Student: The target is bacterial dihydropteroate synthase: MNRRWEAAGRPLIADAVPKVMGIVNVTPDSFSDGGRWFSIEAAVEHALKLVEEGADILDVGGESTRPGSEIVPAAEEIRRVVPVIEQLAAATSVPISIDTMKPEVAREATRAGACIINDVSGLRDEETARVAVESGAAVVVMHMQGTPQTMQDAPRYDDVVEEVLAYLAERVDWCTNVMGIPRERIAIDPGIGFGKTYEHHLELLRNLGRFGTLECAMLLGVSRKGMLKTMTGRGLDQRLAASVVCSLAGCTLGAQVVRVHDVGPMVDAIKVWNLVRGWGTDDV

The starting minibinder is: NKFIKKFEKMLKKIEKLLKGPDFEDNKDEIRKLLRKFRKFFFEDEKEKFGNGKDKDKDEELKEYKRLWKRYLRLFKQFQDKKEELNR

Backbone model:
């Protein structure tokens, strides 16, 4: 019920009102100093708009985790995200999350001002977990079957809810009992869009409340994902309403952080729901 | 270049209002100026440095980096003062 999430003693979640994590993708594609500067500034400019819209957290990533995405070397990922994180830390008090699977990137990002490590691999690299221990950063531990490059190659589960739950339970246990990361620094993520079919996603969403038994904060990322096209028939640029409604439904089922592209609309939805309905405590 | 002086004037105005005694009365104007600066500055930089126009203009780039850093500090000062009033 009182699921805490904090970074180095700083609360990231302090009450029942869900928090909004705004997505900041950094994709510089120029070798000139001016072109790279513009790409960094564009990411910062976008993130400042998200701050003005009410983002509670900014999630910065320099490598796509979409199916079949290109692998980006650690040095290039650092060149993409570190200048962005440095500028954001100088411009806002909003907590900054680094979206990475690489310990080198997590280390440089936390030195630059990130206080959350968002690792789609479930913190499987022990060196990344050591960065979390050393820096005091909060972590997001996500379920994924396979890798971003392989995860859509016939994903299989006998019972997706139980298997994702067992995976996350094992990862949380490892983080707490092997690596010494306190439970209050861990958020879990069932990994919607990561190594699952449409039917698997629907089962997870319908049973999202089961993940409360892990007694960790829960992050949900459904914004603009392909399952919304399957649900509604709408293309990527027409998924705003579906993204907001699906995220809000997750909040009513125990998600305490929602990872979204469209921060303003999501903040508005949370404010309205909080005033009209509240978040309840009827699930685990 | 002619836009650098314009950007400097915009930042000076923002800074004056932020440091002045009547923040609450000027809050909306400061917000509008911060957004206006960011919009015009980004558009000008896109034309000069964006979309594969990658020829380095080292002296000009240094000035744009300086202006942007100053903007970021003013943005933070505004956000911090706004948060103090919401307490």
């Amino acid at each position: 019920m009182n699921r805490r999430w904090e970074a180095a003693g700083r609360p990231l979640i302090a009450d029942a009102v869900p928090k909004v994590m705004g997505i900041v993708n950094v994709t510089p594609d120029s070798f000139s100093d001016g072109g790279r500067w513009f790409s960094i500034e564009a990411a910062v400019e976008h993130a400042l708009k998200l701050v003005e819209e009410g983002a509670d957290i900014l999630d910065v990533g320099g490598e796509s985790t979409r199916p079949g995405s290109e692998i980006v070397p650690a040095a290039e990922e650092i060149r993409r995200v570190v200048p962005v994180i440095e500028q954001l830390a100088a411009a806002t008090s909003v907590p900054i999350s680094i979206d990475t699977m690489k310990p080198e990137v997590a280390r440089e990002a936390t030195r630059a001002g990130a206080c959350i490590i968002n690792d789609v691999s479930g913190l499987r690299d022990e060196e990344t977990a050591r960065v979390a221990v050393e820096s005091g950063a909060a972590v997001v531990v996500m379920h994924m079957q396979g890798t971003p490059q392989t995860m859509q190659d016939a994903p299989r589960y006998d019972d997706v809810v139980e298997e994702v739950l067992a995976y996350l339970a094992e990862r949380v246990d490892w983080c707490t009992n092997v690596m010494g990361i306190p439970r209050e620094r861990i958020a879990i993520d069932p990994g919607i869009g990561f190594g699952k079919t449409y039917e698997h996603h629907l089962e997870l969403l319908r049973n999202l409340g089961r993940f409360g038994t892990l007694e960790c904060a829960m992050l949900l990322g459904v914004s603009r994902k392909g399952m919304l096209k399957t649900m509604t028939g709408r293309g990527l640029d027409q998924r705003l309403a579906a993204s907001v409604v699906c995220s809000l439904a997750g909040c009513t089922l125990g998600a305490q952080v929602v990872r979204v592209h469209d921060v303003g609309p999501m903040v508005d939805a949370i404010k309205v729901w909080n005033l009209v309905r509240g978040w309840g405590t009827d699930d685990v | 270049n002619k836009f650098i002086k314009k950007f400097e004037k915009m930042l000076k105005k923002i800074e004056k209002l932020l440091k002045g005694p009547d923040f609450e009365d000027n809050k909306d104007e400061i917000r509008k100026l911060l957004r206006k600066f960011r919009k015009f500055f980004f558009e000008d930089e896109k034309e000069k440095f964006g979309n594969g126009k990658d020829k380095d203009k080292d002296e000009e780039l240094k000035e744009y980096k300086r202006l942007w850093k100053r903007y970021l500090r003013l943005f933070k000062q505004f956000q911090d003062k706004k948060e103090e009033l919401n307490r």

Tutor: Every structure and binding effect here is a computed estimate, presumably reasonable but not measured.

Student: Round one is Asp80Gly. The binder's Asp80, in helix 3, only grazes target Ser93. Is the variant predicted to be a stronger binder than the starting template?

Tutor: No, it is predicted to be far weaker, with no reliable binding pose. So faint a contact hardly explains that; glycine's flexibility may loosen the helix.

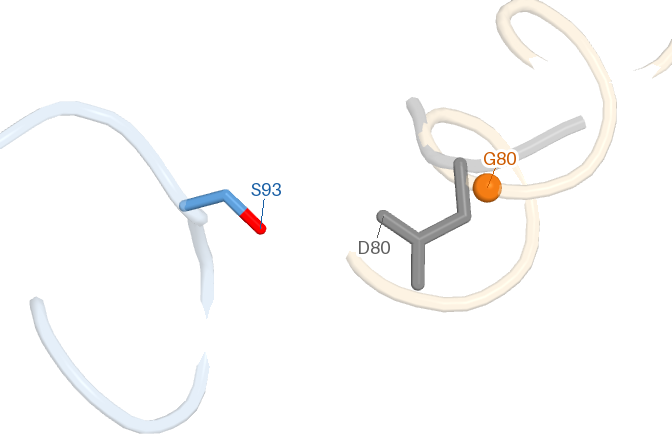
Asp80Gly on the template's pose near target Ser93, with the old side chain gray, the new residue orange and the target blue. In every panel, a dashed line is a polar contact in that particular model; the discussion ignores those that don't recur across predictions.

Student: Next is Asp22Asn/Phe42Met/Gln79Phe. Binder Phe42, in helix 2, rests on target Phe38, Ala42 and Glu45. Gln79 in helix 3 brushes target Val51, and loop residue Asp22 has no regular partner. A gain or a loss?

Tutor: Seemingly a gain, and this becomes the template. Met42 keeps those neighbors and adds target Glu41, Phe79 settles against target Val51, and Asn22 stays clear. Binder Arg38 loses its salt bridge to target Glu45, and binder Phe41 eases off target Glu41. Better nonpolar packing may outweigh that, but no single change can take the credit.

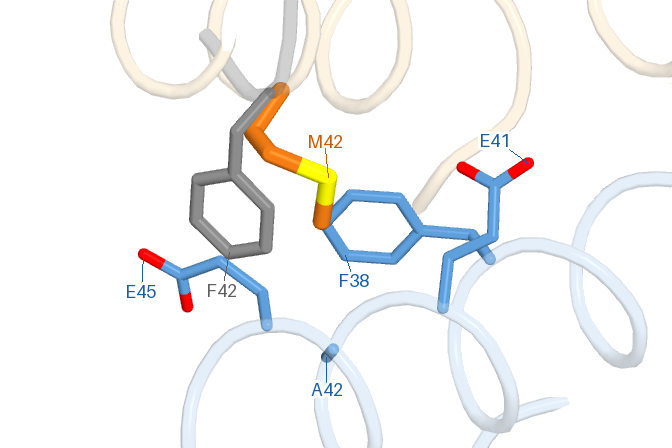
Phe42Met with target Phe38, Glu41, Ala42 and Glu45.

Student: Does Lys46Leu/Phe49Met/Leu72Val improve predicted affinity? In binder helix 2, Lys46 lies against target Phe38, while Phe49 touches target Gly34 and makes a backbone hydrogen bond with Gly35. Leu72 in helix 3 meets target Gln87 and Ala91.

Tutor: No, predicted affinity drops sharply, and the complex has no dependable arrangement. Valine is shorter than leucine and less suited to helices, but the other changes could equally be responsible.

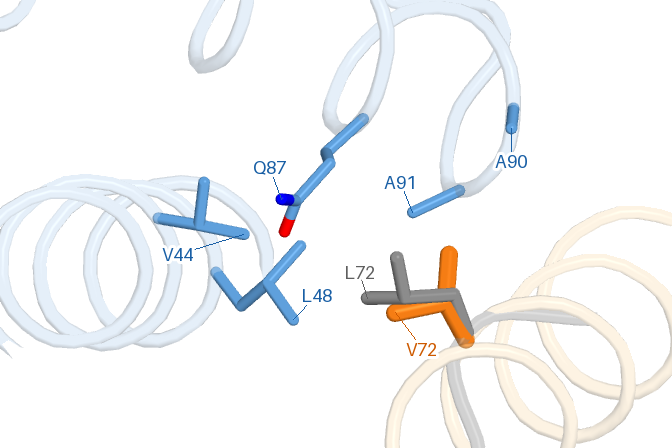
Leu72Val on the template's pose, with target Val44, Leu48, Gln87, Ala90 and Ala91.

Student: Would you expect Phe41Leu/Lys46Arg/Phe49Asn to help engagement? Binder Phe41 skims target Glu41, and Lys46 and Phe49 sit as before.

Tutor: No, it should hinder it severely; no convincing pose emerges. This round and the previous one both replace Lys46 and remove the ring at 49, so either may matter.

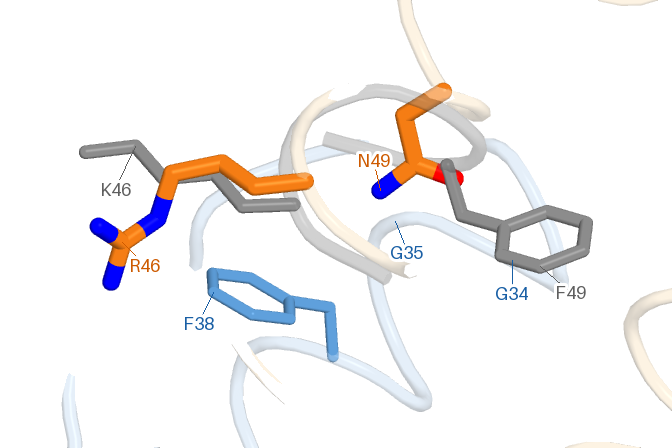
Phe49Asn and Lys46Arg on the template's pose, with target Gly34, Gly35 and Phe38.

Student: How does Asn1Asp/Asp54Phe/Gln77Lys affect computed affinity? Binder Asp54, in a loop, touches target Ser32 and hydrogen-bonds to the backbone of Asp33. Asn1 and Gln77 make no lasting contact.

Tutor: It probably lowers it greatly, leaving the binder's placement uncertain. I suspect Phe54, whose bulky ring cannot make that hydrogen bond, though it is not tested alone.

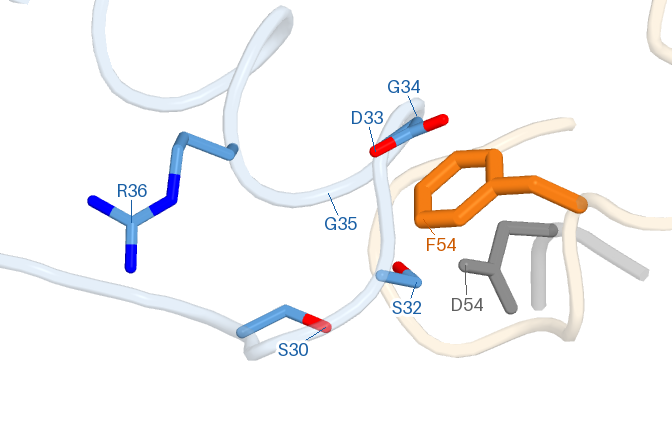
Asp54Phe on the template's pose, with target Ser30 and Ser32 through Arg36.

Student: Might the Glu45Ser variant be expected to bind more poorly? The binder's Glu45, in helix 2, leans on target Phe38, close to target Glu41.

Tutor: No, it is predicted to bind better, and it becomes the template. Ser45 touches target Trp37 and Phe38 and hydrogen-bonds to Glu41. Binder Phe41 now meets target Trp37 and Glu41, and binder Phe49 also reaches Trp37. A repulsion between negative charges has apparently become an attraction.

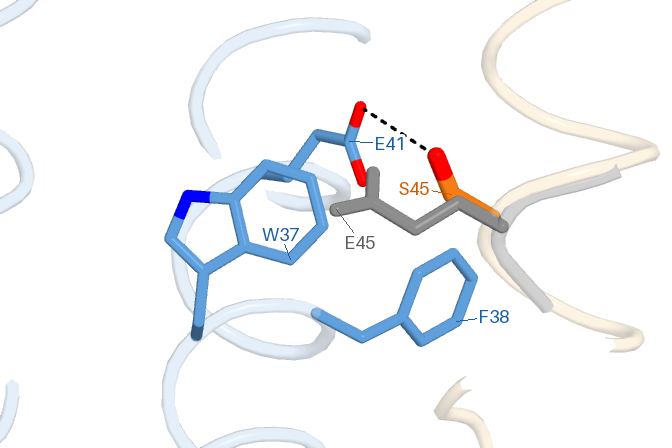
Glu45Ser with target Trp37, Phe38 and Glu41.

Student: Now Ser45Leu replaces that hydrogen-bonding serine. Is it modelled as stronger than the template?

Tutor: No, weaker by prediction. Leu45 contacts target Trp37, Phe38 and Glu41, but without the hydrogen bond. Binder Arg38 regains its salt bridge to target Glu45 and binder Trp68 bonds to target Glu41, yet binder Phe41, Phe49 and Leu61 lose contact with target Glu41, Trp37 and Asp33, respectively. Removing the charge seems only part of the story: this spot appears to prefer something small and polar.

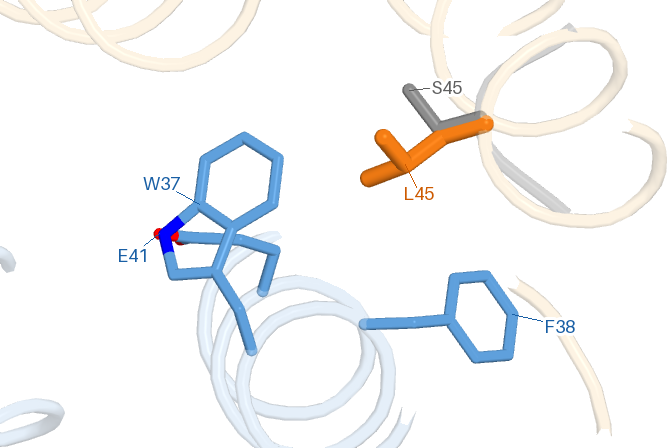
Ser45Leu with target Trp37, Phe38 and Glu41.

Student: Is Arg38Asn/Lys65Val/Lys76His a gain or a loss? Binder Arg38, in helix 2, touches target Glu45 and forms a salt bridge with Glu52. In helix 3, Lys65 lies on target Trp37, and Lys76 on target Ala91 and Thr92, with a backbone hydrogen bond to Ala91.

Tutor: Seemingly a large loss, with no trustworthy pose. Three long, positive side chains go at once. Losing the salt bridge on this acidic surface is one plausible cause.

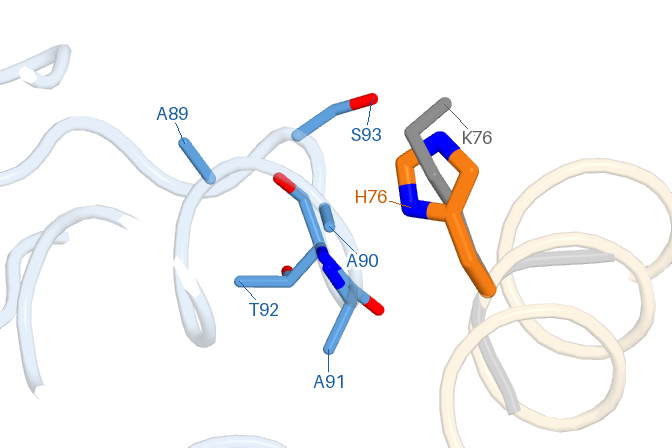
Lys76His on the template's pose, with target Ala89 through Ser93.

Student: Does Phe49Tyr/Lys55Glu/Tyr71Met improve modelled affinity? Binder Phe49 touches target Gly34 and Trp37, Lys55 in the loop has no steady partner, and Tyr71 in helix 3 grazes target Leu48.

Tutor: Yes, predicted affinity improves, giving a new template. Glu55 nestles against target Gly35 and Trp37 and hydrogen-bonds to the backbone of Arg36 and Trp37. Tyr49 keeps only Trp37, and Met71 still just brushes Leu48. Binder Arg38 gains target Leu48 and a salt bridge to Glu45, while binder Asp54 loses a hydrogen bond to target Ser32 and binder Leu61 leaves target Asp33 and Gly34. A carboxylate suits the exposed backbone NH groups at a helix's start, so Glu55 may be the main contributor, though it is not isolated.

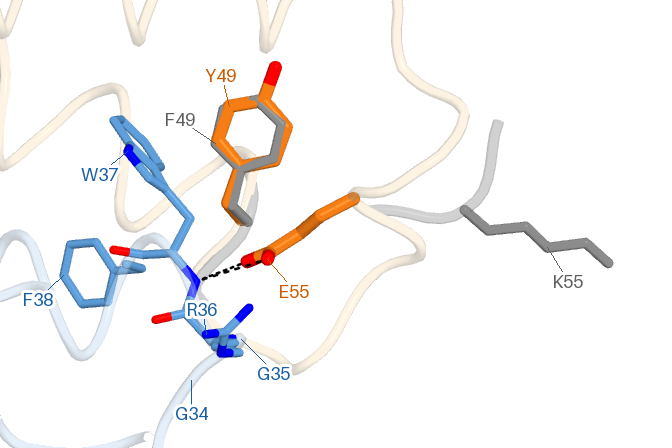
Phe49Tyr and Lys55Glu with target Gly34 through Phe38.

Student: Would Lys46Val/Gly52Asn/Lys65Trp help engagement? The binder's lysines rest on target Phe38 and Trp37, respectively, and its loop residue Gly52 lightly touches target Gly34 and Gly35.

Tutor: No, it should hinder it greatly, and no pose is credible. Lysine's slender chain may fit along those rings better than valine or tryptophan, or the loop may need glycine's flexibility.

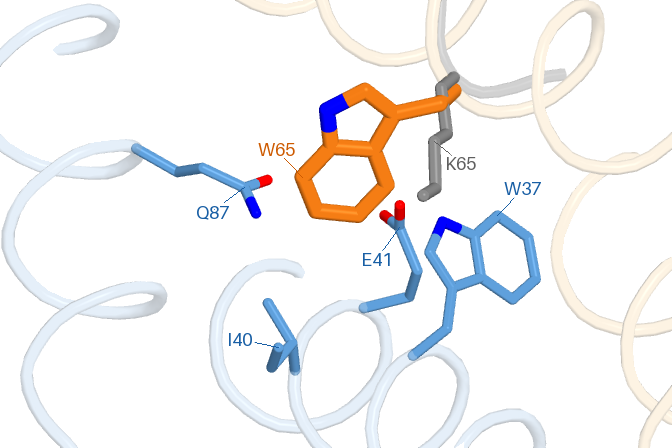
Lys65Trp with target Trp37, Ile40, Glu41 and Gln87.

Student: How does Lys62Gln affect predicted affinity? Binder Lys62, in helix 3, has no regular target contact.

Tutor: It probably leaves it about unchanged, so the template stays. Gln62 also stays clear of the target, which likely explains the indifference.

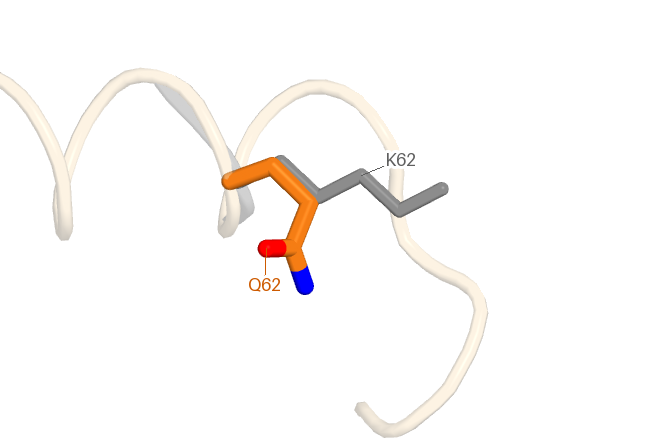
Lys62Gln, with no target residue near enough to draw.

Student: Might the Tyr49Gln/Arg73Lys/Phe75Trp variant be expected to bind more poorly? Binder Tyr49 rests on target Trp37. In helix 3, Arg73 skims target Ala90, and Phe75 covers target Leu48, Val51 and Glu52.

Tutor: Yes, poorer binding is expected. Gln49 shifts to target Gly35 and Phe38, and Lys73 loses touch. Trp75 keeps its neighbors and adds a hydrogen bond to Glu52. Binder Leu61 and Phe79 gain target Asp33 and Val51, but binder Phe41 loses target Glu41, Leu72 loses target Ala91, and Lys76 its backbone bond there. The larger ring may displace helix 3, or the missing ring at 49 may be the cost.

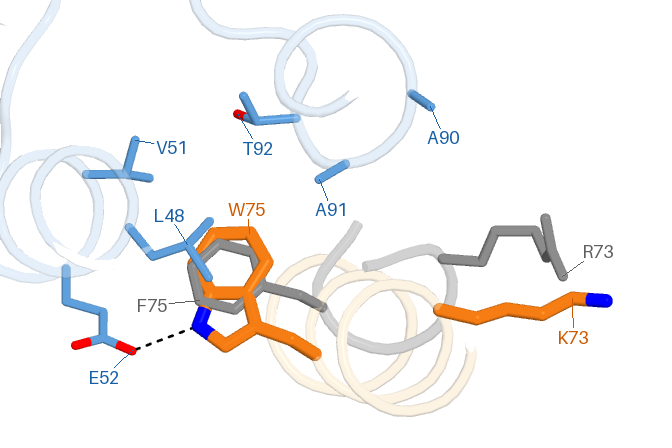
Phe75Trp and Arg73Lys with target Leu48, Val51, Glu52 and Ala90 through Thr92.

Student: Is the Glu55Trp variant predicted to be stronger? Binder Glu55 holds the backbone of target Arg36 and Trp37.

Tutor: No, it is modelled as far weaker, without a settled pose. Tryptophan cannot accept those hydrogen bonds. Since earlier templates manage with a lysine making no steady contact, its bulk probably hurts too.

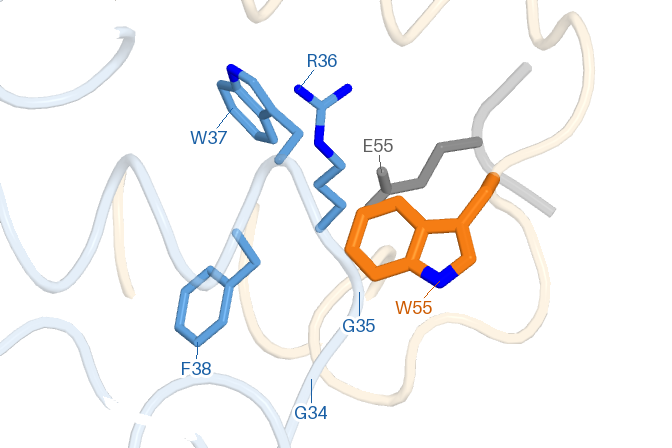
Glu55Trp on the template's pose, with target Gly34 through Phe38.

Student: Is Tyr49Val a gain or a loss? Binder Tyr49 still lies against target Trp37.

Tutor: Seemingly a loss. Val49 still touches Trp37, but binder Arg38 loses target Leu48 and binder Ser45 loses target Phe38. A broad ring probably seats helix 2 better than a short, branched side chain.

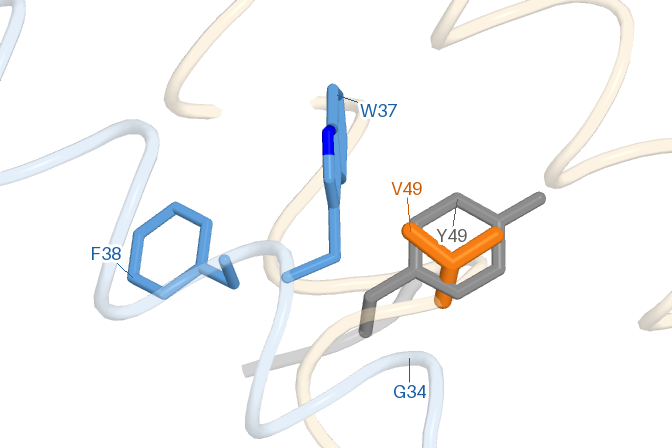
Tyr49Val with target Gly34, Trp37 and Phe38.

Student: Which design comes out best?

Tutor: The one carrying Asp22Asn/Phe42Met/Glu45Ser/Phe49Tyr/Lys55Glu/Tyr71Met/Gln79Phe, predicted to bind far better than the start, with a confidently modelled interface: NKFIKKFEKMLKKIEKLLKGPNFEDNKDEIRKLLRKFRKFFMEDSKEKYGNGKDEDKDEELKEYKRLWKRMLRLFKQFFDKKEELNR

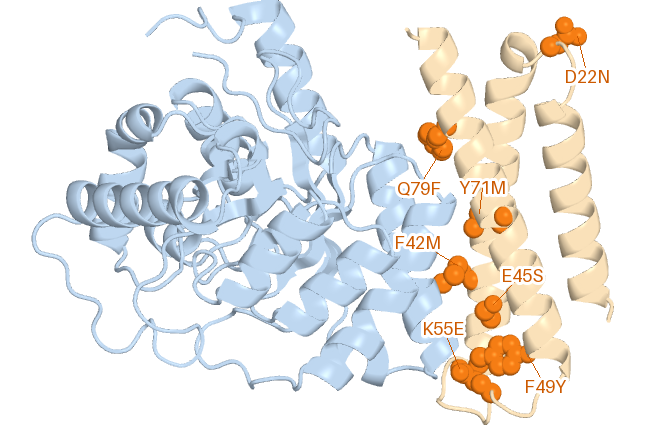
The whole final complex, with the target pale blue, the binder pale orange and the side chains that differ from the start as orange spheres.

Student: What does this target want from a binder?

Tutor: The predictions favor surrounding target Trp37 and Phe38 with an aromatic ring at binder position 49, plus the binder's Met42, Lys46, Leu61, Lys65 and Trp68. They favor a small hydrogen-bond donor at 45 for target Glu41, and a carboxylate at 55 for the backbone of target Arg36 and Trp37. In the best model, binder Arg35 and Arg38 pair with target Glu52, Arg38 also with Glu45, while binder Leu72, Phe75 and Lys76 cover the patch spanning target Leu48, Val51 and Ala91. Those roles rest on contacts and combined changes rather than single tests. The predictions disfavor glutamate or leucine at binder position 45, valine at 49, tryptophan at 55, and glycine in place of Asp80, which ends up hydrogen-bonded to target Ser93.